# Fitting a minibinder to a bacterial NIPSNAP protein

The target is a bacterial NIPSNAP domain-containing protein, and the sequence used here may be just one domain of it. The site combines exposed strands, neighbouring helices and a short loop, and offers a mixture of hydrophobic and charged side chains.

Target sequence: MKYLLLTLITFSFMSFSQEEEPSRELADGVIELTTVKVKTNFLGEYLDGIEKTWVAAAKIQEELGIISGYNVYVGNDGSTVYLAMTYPSWANKGPWSEEQIAAFQEKYRATISEDDGTALSQGYEDIREIVSVELITRLVFN

Starting binder, 63 residues: MSKYVKTEIKKDDDYLTILFLDENGKVRIRIYLPRNTGIDSAEVEGNIITLYKDGKPVMPIFV

All structures and effects on binding here come from computation, not experiment. Each mutant is compared with the parent, meaning the best design so far. The first parent is the starting binder, which has no reliably predicted position on the target.

## The N-terminus and third strand

The predicted binding call for the first mutant, K3→I with R30→A, is no change. The binder gives up positive charges in its N-terminal loop and third strand, but neither version docks convincingly, so there are no dependable contacts to compare. The parent stays.

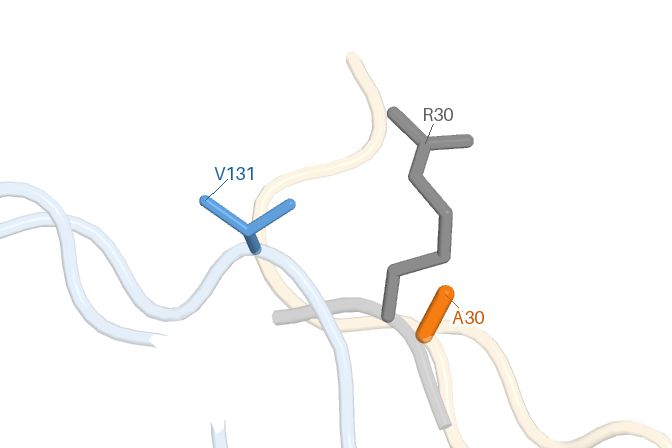
R30→A near target V131, with the old side chain in gray, the new one in orange and target residues in blue. The close-ups each come from a single predicted structure, whose polar contacts are dashed; the text follows the consensus of the predictions, so the two can differ.

Where M1→L and I31→F are made, predicted affinity slips. One replacement swaps the hydrophobic residue at the start of the chain, and the other puts a bulky ring on the third strand. The placement remains uncertain, so contacts cannot explain the loss.

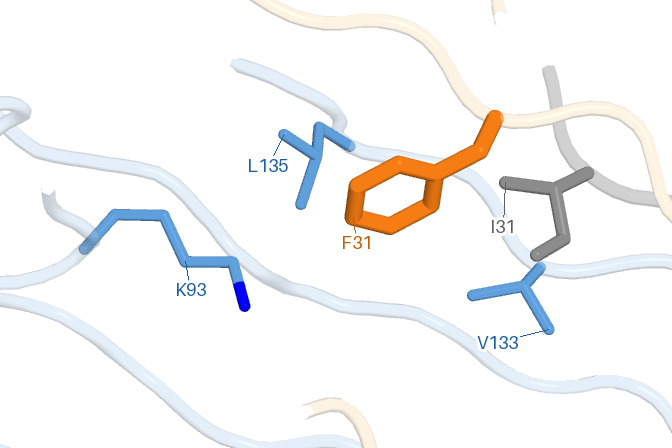
I31→F with target K93, V133 and L135.

## The C-terminal strand and its neighbours

If I had to sum up the prediction for V58→A with P60→F in a word, it'd be better. A well-defined complex now appears. On the binder's sixth strand, F60 rests against target W96 and I101 and makes a backbone hydrogen bond to target K93, while A58 only brushes the target's K93–W96 stretch.

Proline has no backbone NH to donate and fits poorly in many strands, so phenylalanine may offer both a more suitable backbone and a broad hydrophobic face. The replacements arrive together, however, and share the credit. This mutant becomes the parent.

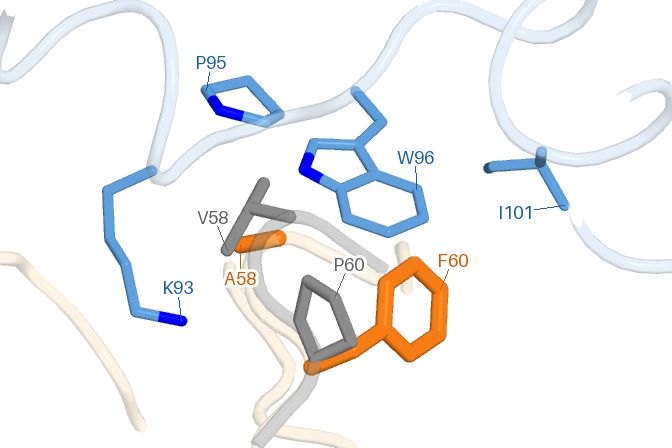
P60→F and V58→A with target K93, P95, W96 and I101.

The predicted annotation for I29→A with Y32→H is affinity-reducing. In the parent's third strand, I29 lies against target I130, and Y32 covers target S132 and E134 while pairing its backbone with target V133. The mutant no longer has a clear placement. Smaller side chains may leave this strand pairing poorly supported, though either replacement could be responsible.

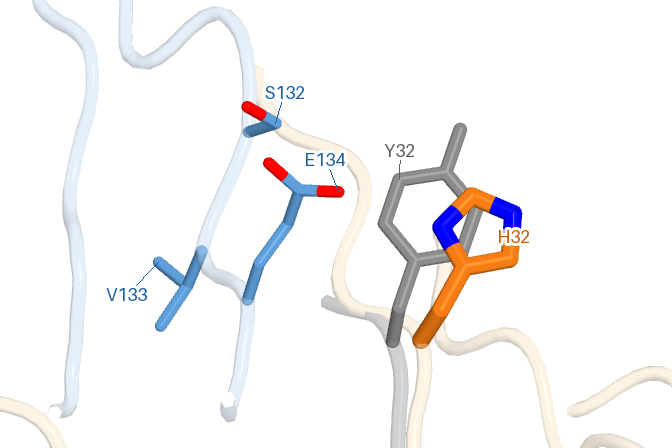
Y32→H laid onto the parent's pose, with target S132, V133 and E134.

With F60→H installed, the binder is expected to be inferior. The phenylalanine that met target W96 and I101 becomes a smaller, more polar ring, and the complex loses its definition. Because this replacement is made alone, it ties the loss to position 60, where the target seems to favor a hydrophobic partner.

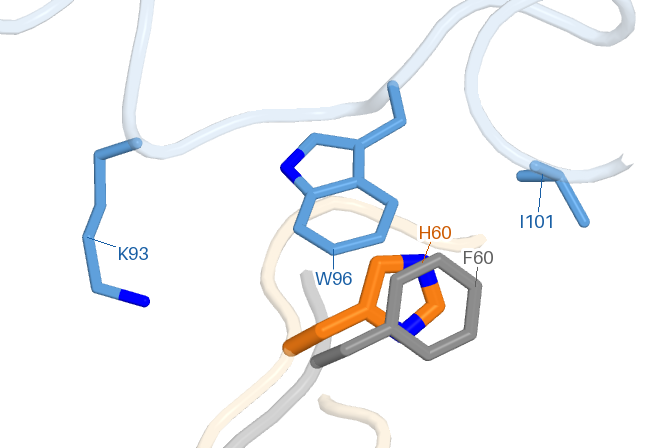
F60→H with target K93, W96 and I101.

The model suggests that T17→S with F62→S leaves affinity lower than before. Binder T17, on the second strand, has no lasting contact with the target. Binder F62 nestles among target A57, M85, W96 and F104, with a backbone hydrogen bond to target W54. Serine cannot fill that space, which is the likelier reason the mutant fails to settle, although an effect of T17→S on the fold remains possible.

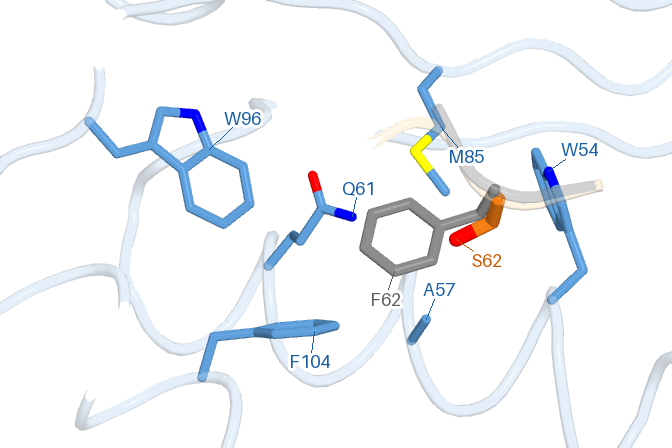
F62→S with target W54, A57, Q61, M85, W96 and F104.

## Loops and the paired strands

For G46→P, the predicted binding call is no change. The glycine in this binder loop just grazes target S121, whereas proline sits against it and adds a backbone hydrogen bond to target R128.

Elsewhere, binder K3 gains a hydrogen bond to the backbone of target E125 but loses its salt bridge with target D126. Binder R28 loses its bond to that same backbone, and binder E45 no longer sits close to the like-charged target E114. The trades appear to cancel, and G46 stays.

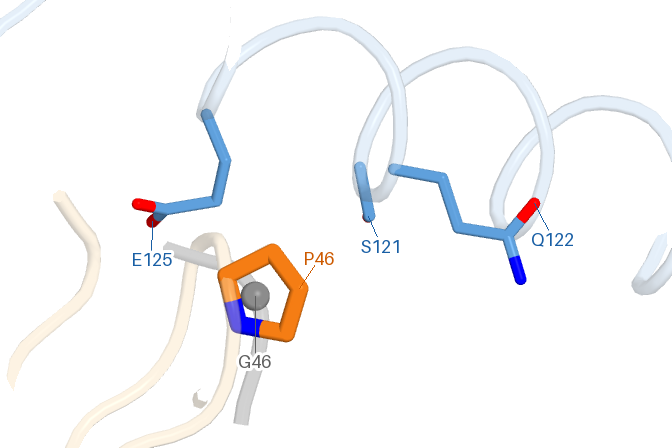
G46→P with target S121, Q122 and E125, the old binder laid onto the new pose.

Where V27→I is made, predicted affinity is preserved. Both side chains, in the loop before the binder's third strand, only skim target E129. The extra carbon apparently finds nothing useful to cover, and the parent is kept.

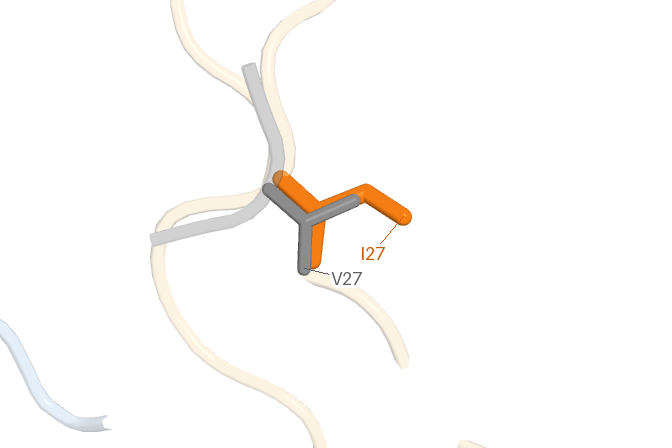
V27→I, with no target residue close enough to be drawn.

In a word, the forecast for V27→F with I31→V is worse. Binder V27 was marginal at the interface, but I31 leaned on target V133, and the mutant cannot be placed reliably. Trimming I31 could loosen that hydrophobic contact, or the large ring at 27 could disturb the loop. This pair cannot distinguish the two.

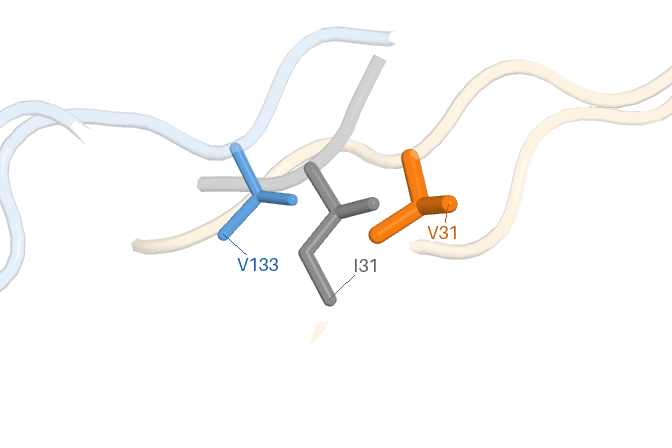
I31→V with target V133.

R30→L with Y32→F earns a predicted annotation of affinity-reducing. Both parent residues form backbone hydrogen bonds with target V133, and Y32 also lies across target S132 and E134. The mutant's docking is uncertain. Leucine and phenylalanine can make the same backbone bonds, so the side chains probably matter: removing a charge and a hydroxyl may suit this polar face of the target strand badly.

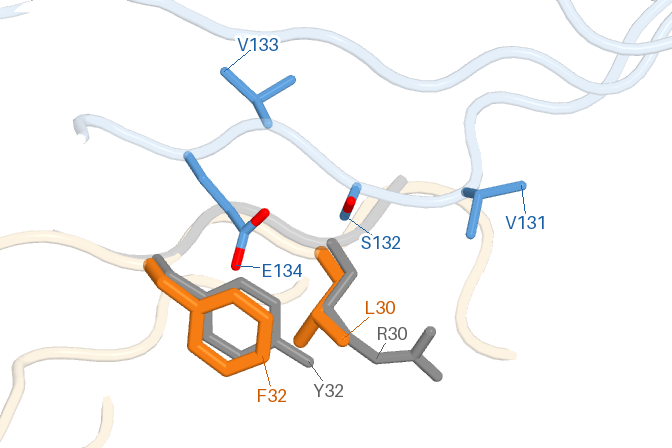
Y32→F and R30→L with target V131, S132, V133 and E134.

With K3→H and R28→Y installed, the binder is predicted to be the weaker one. In the parent, K3 contacts target E125 and forms a salt bridge with target D126. Binder R28 hydrogen-bonds to the backbone of target E125 and R128, and its own backbone pairs with target I130. No clear complex survives, plausibly because the binder has lost long, positive side chains beside an acidic patch.

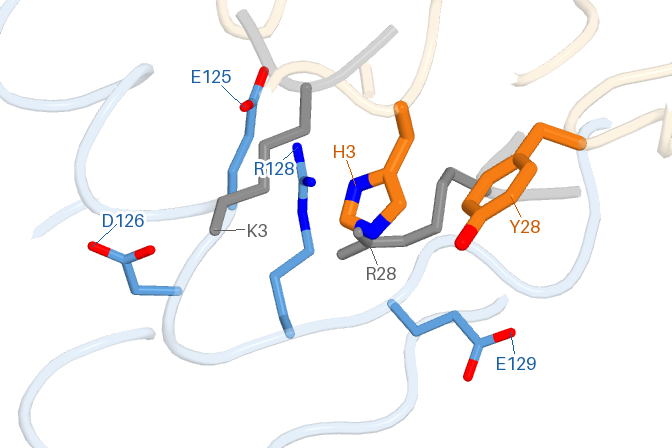
R28→Y and K3→H with target E125, D126, R128 and E129.

According to the model, I31→M with M59→I lowers affinity. Binder I31 had rested on target V133, and M59, on the sixth strand, on target K93. The mutant finds no dependable position. Both sites stay hydrophobic, so the problem may be shape, with branched and unbranched side chains trading places.

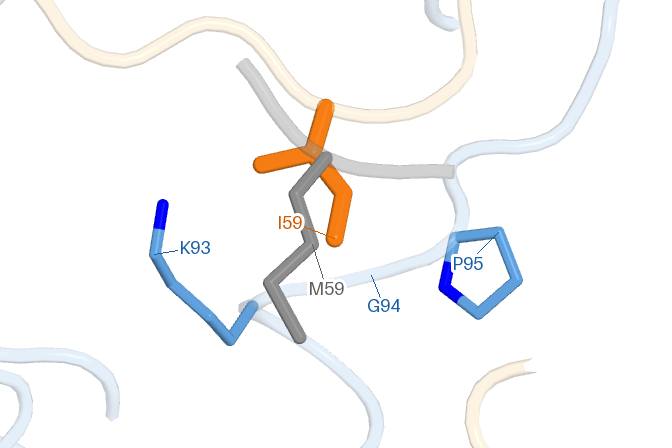
M59→I with target K93, G94 and P95.

## The two ends of the chain

The computed binding call for M1→S is a gain. Binder M1 had a backbone hydrogen bond to target Q122, while serine keeps no regular contact. At the other end of the chain, binder F62 gains a backbone hydrogen bond to target E32 and a contact with target Q61. Releasing the N-terminus may let the binder seat a little differently, though the link is indirect. S1 joins the parent.

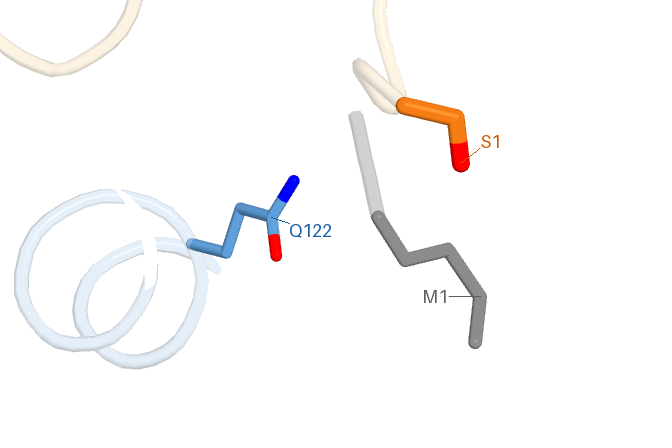
M1→S with target Q122.

Where K3→H is paired with I61→Y, expected affinity slips. Histidine loses the salt bridge with target D126 and only brushes target E125. On the sixth strand, tyrosine keeps isoleucine's contacts with target E32 and V133 and also reaches target K93 and L135.

Binder I48 gains contact with target Y108, and binder A58 with target P95 and the backbone of W96. But binder F62 loses its hydrogen bond to target E32 and its contacts with target Q61 and M85. The larger ring may pull F62 out of place, or the missing charge may be the cost. Either way, new contacts do not guarantee a better prediction.

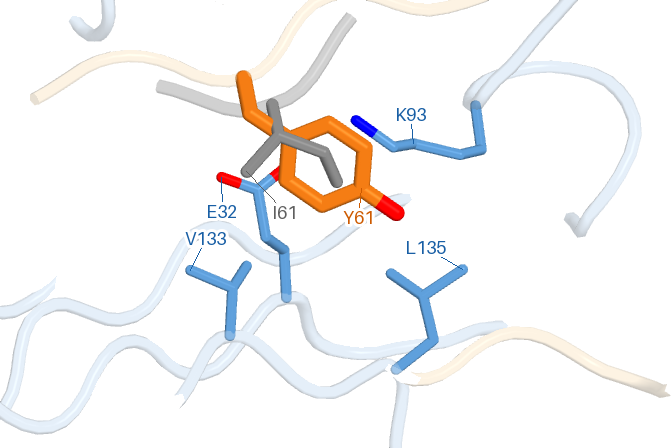
I61→Y with target E32, K93, V133 and L135.

My one-word summary of the prediction for F60→Y with V63→L is worse. Binder Y60 keeps the backbone bond to target K93 and the contact with target W96, but loses target I101. The terminal residue touches the target only lightly as either valine or leucine, and binder N47 loses its backbone bond to target S121. As with histidine, a more polar ring at 60 may fit poorly, though V63→L could also contribute.

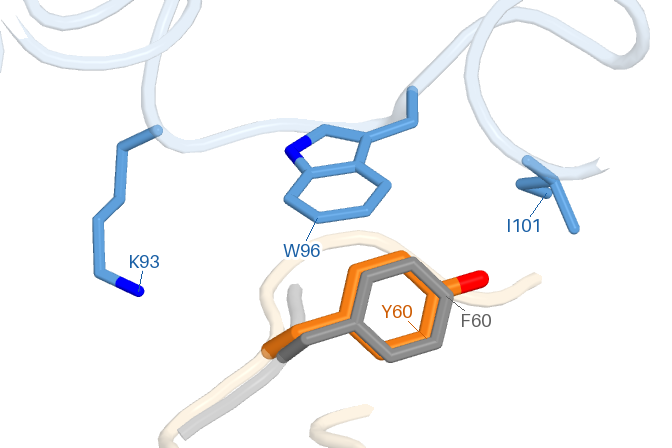
F60→Y with target K93, W96 and I101.

The predicted annotation for D22→N with A58→K is strongly affinity-enhancing. Binder position 22, in a loop, stays clear of the target, and K58, like alanine, only grazes target K93, G94 and P95. The gains lie elsewhere: binder R28 hydrogen-bonds to the backbones of target R128 and I130, and binder I48 meets target F104.

Both replacements make the binder more positive, which might suit the acidic residues around the site, but local contacts do not explain so large an effect. Both are carried forward.

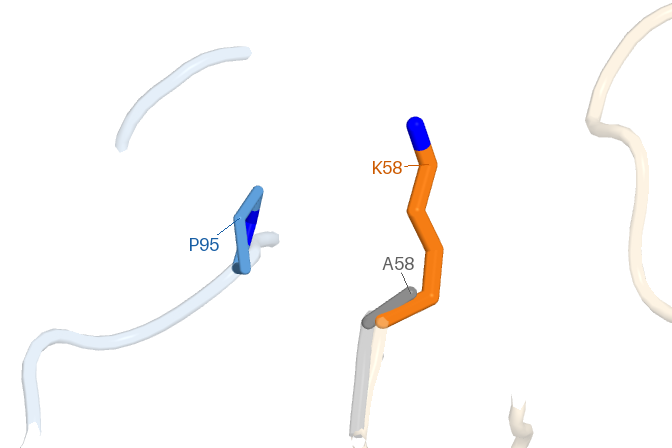
A58→K with target P95.

With K58→A installed and N22 retained, the binder is expected to be inferior. Alanine skims the same target residues plus W96, and neighbouring binder M59 loses contact with target L135. This reversal shows that lysine contributes to the prediction despite its light contact, perhaps through charge or by supporting the strand. It does not settle how much N22 adds. K58 stays.

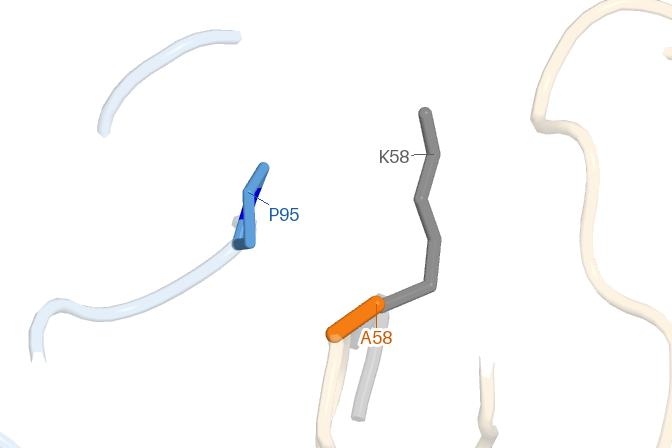
K58→A with target P95.

## The edges of the interface

The model puts affinity lower after T7→I with T17→A. These positions, on the binder's first and second strands, make no persistent target contact before or after. Binder R30 exchanges its hydrogen bond to the backbone of target V131 for a salt bridge with target E129. A subtle change in the binder's own sheet may be responsible, but the contacts give no firm explanation.

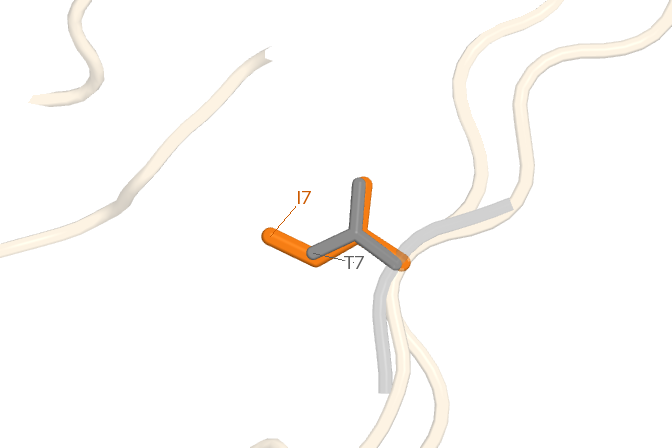
T7→I, with no target residue near enough to be shown.

The predicted binding call for L21→Y with E45→K is no change. Binder position 21, on the second strand, remains off the interface. On the fourth strand, lysine turns a like-charge encounter with target E114 into a salt bridge. Meanwhile, binder R30 loses its bond to the backbone of target V131, and binder Y32 loses contact with target E134. Those losses may offset the better charge match, and the parent stands.

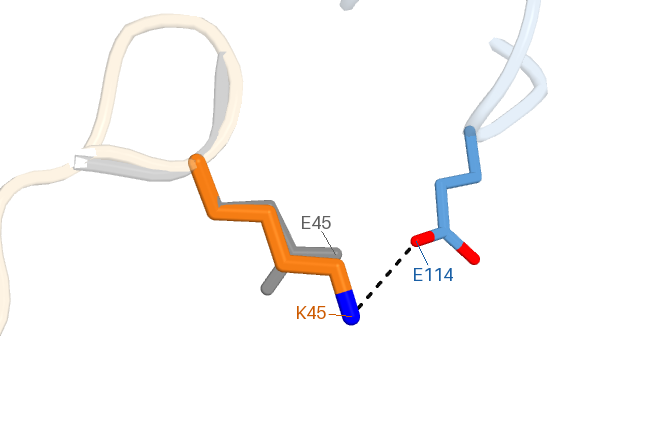
E45→K with target E114.

## What the target asks of a binder

The best design carries M1→S, D22→N, V58→K and P60→F. It has a confidently modelled interface and is predicted to bind far better than the start.

Final sequence: SSKYVKTEIKKDDDYLTILFLNENGKVRIRIYLPRNTGIDSAEVEGNIITLYKDGKPKMFIFV

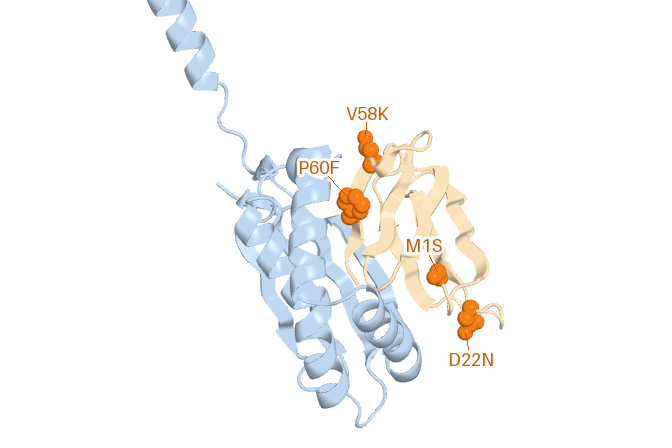
The final complex, with the target in pale blue, the binder in pale orange and side chains that differ from the start as orange spheres.

The predictions favor a hydrophobic C-terminal strand. Binder F60 covers target W96 and I101, and binder F62 fits among target A57, Q61, M85, W96 and F104, with binder M59 and I61 making contacts alongside. Position 60 has the most direct evidence for a nonpolar ring, while the case for F62 rests on its contacts and a double mutant.

They also favor keeping the binder's third strand paired with target I130–V133. Binder I29 and I31 supply branched hydrophobic side chains, while R30 and Y32 suit the polar surroundings. Binder K3 and R28 provide positive charge beside target D126 and E125. These preferences come from paired replacements, so each is less certain individually. Away from the closest contacts, serine is favored over methionine at binder position 1, and lysine over alanine at 58.

The predictions argue against a polar ring at binder position 60, shrinking F62, adding bulk at 61 or stripping charge from 3 and 28. They also give little reason to chase an extra contact or salt bridge if it costs those already made along the two strands.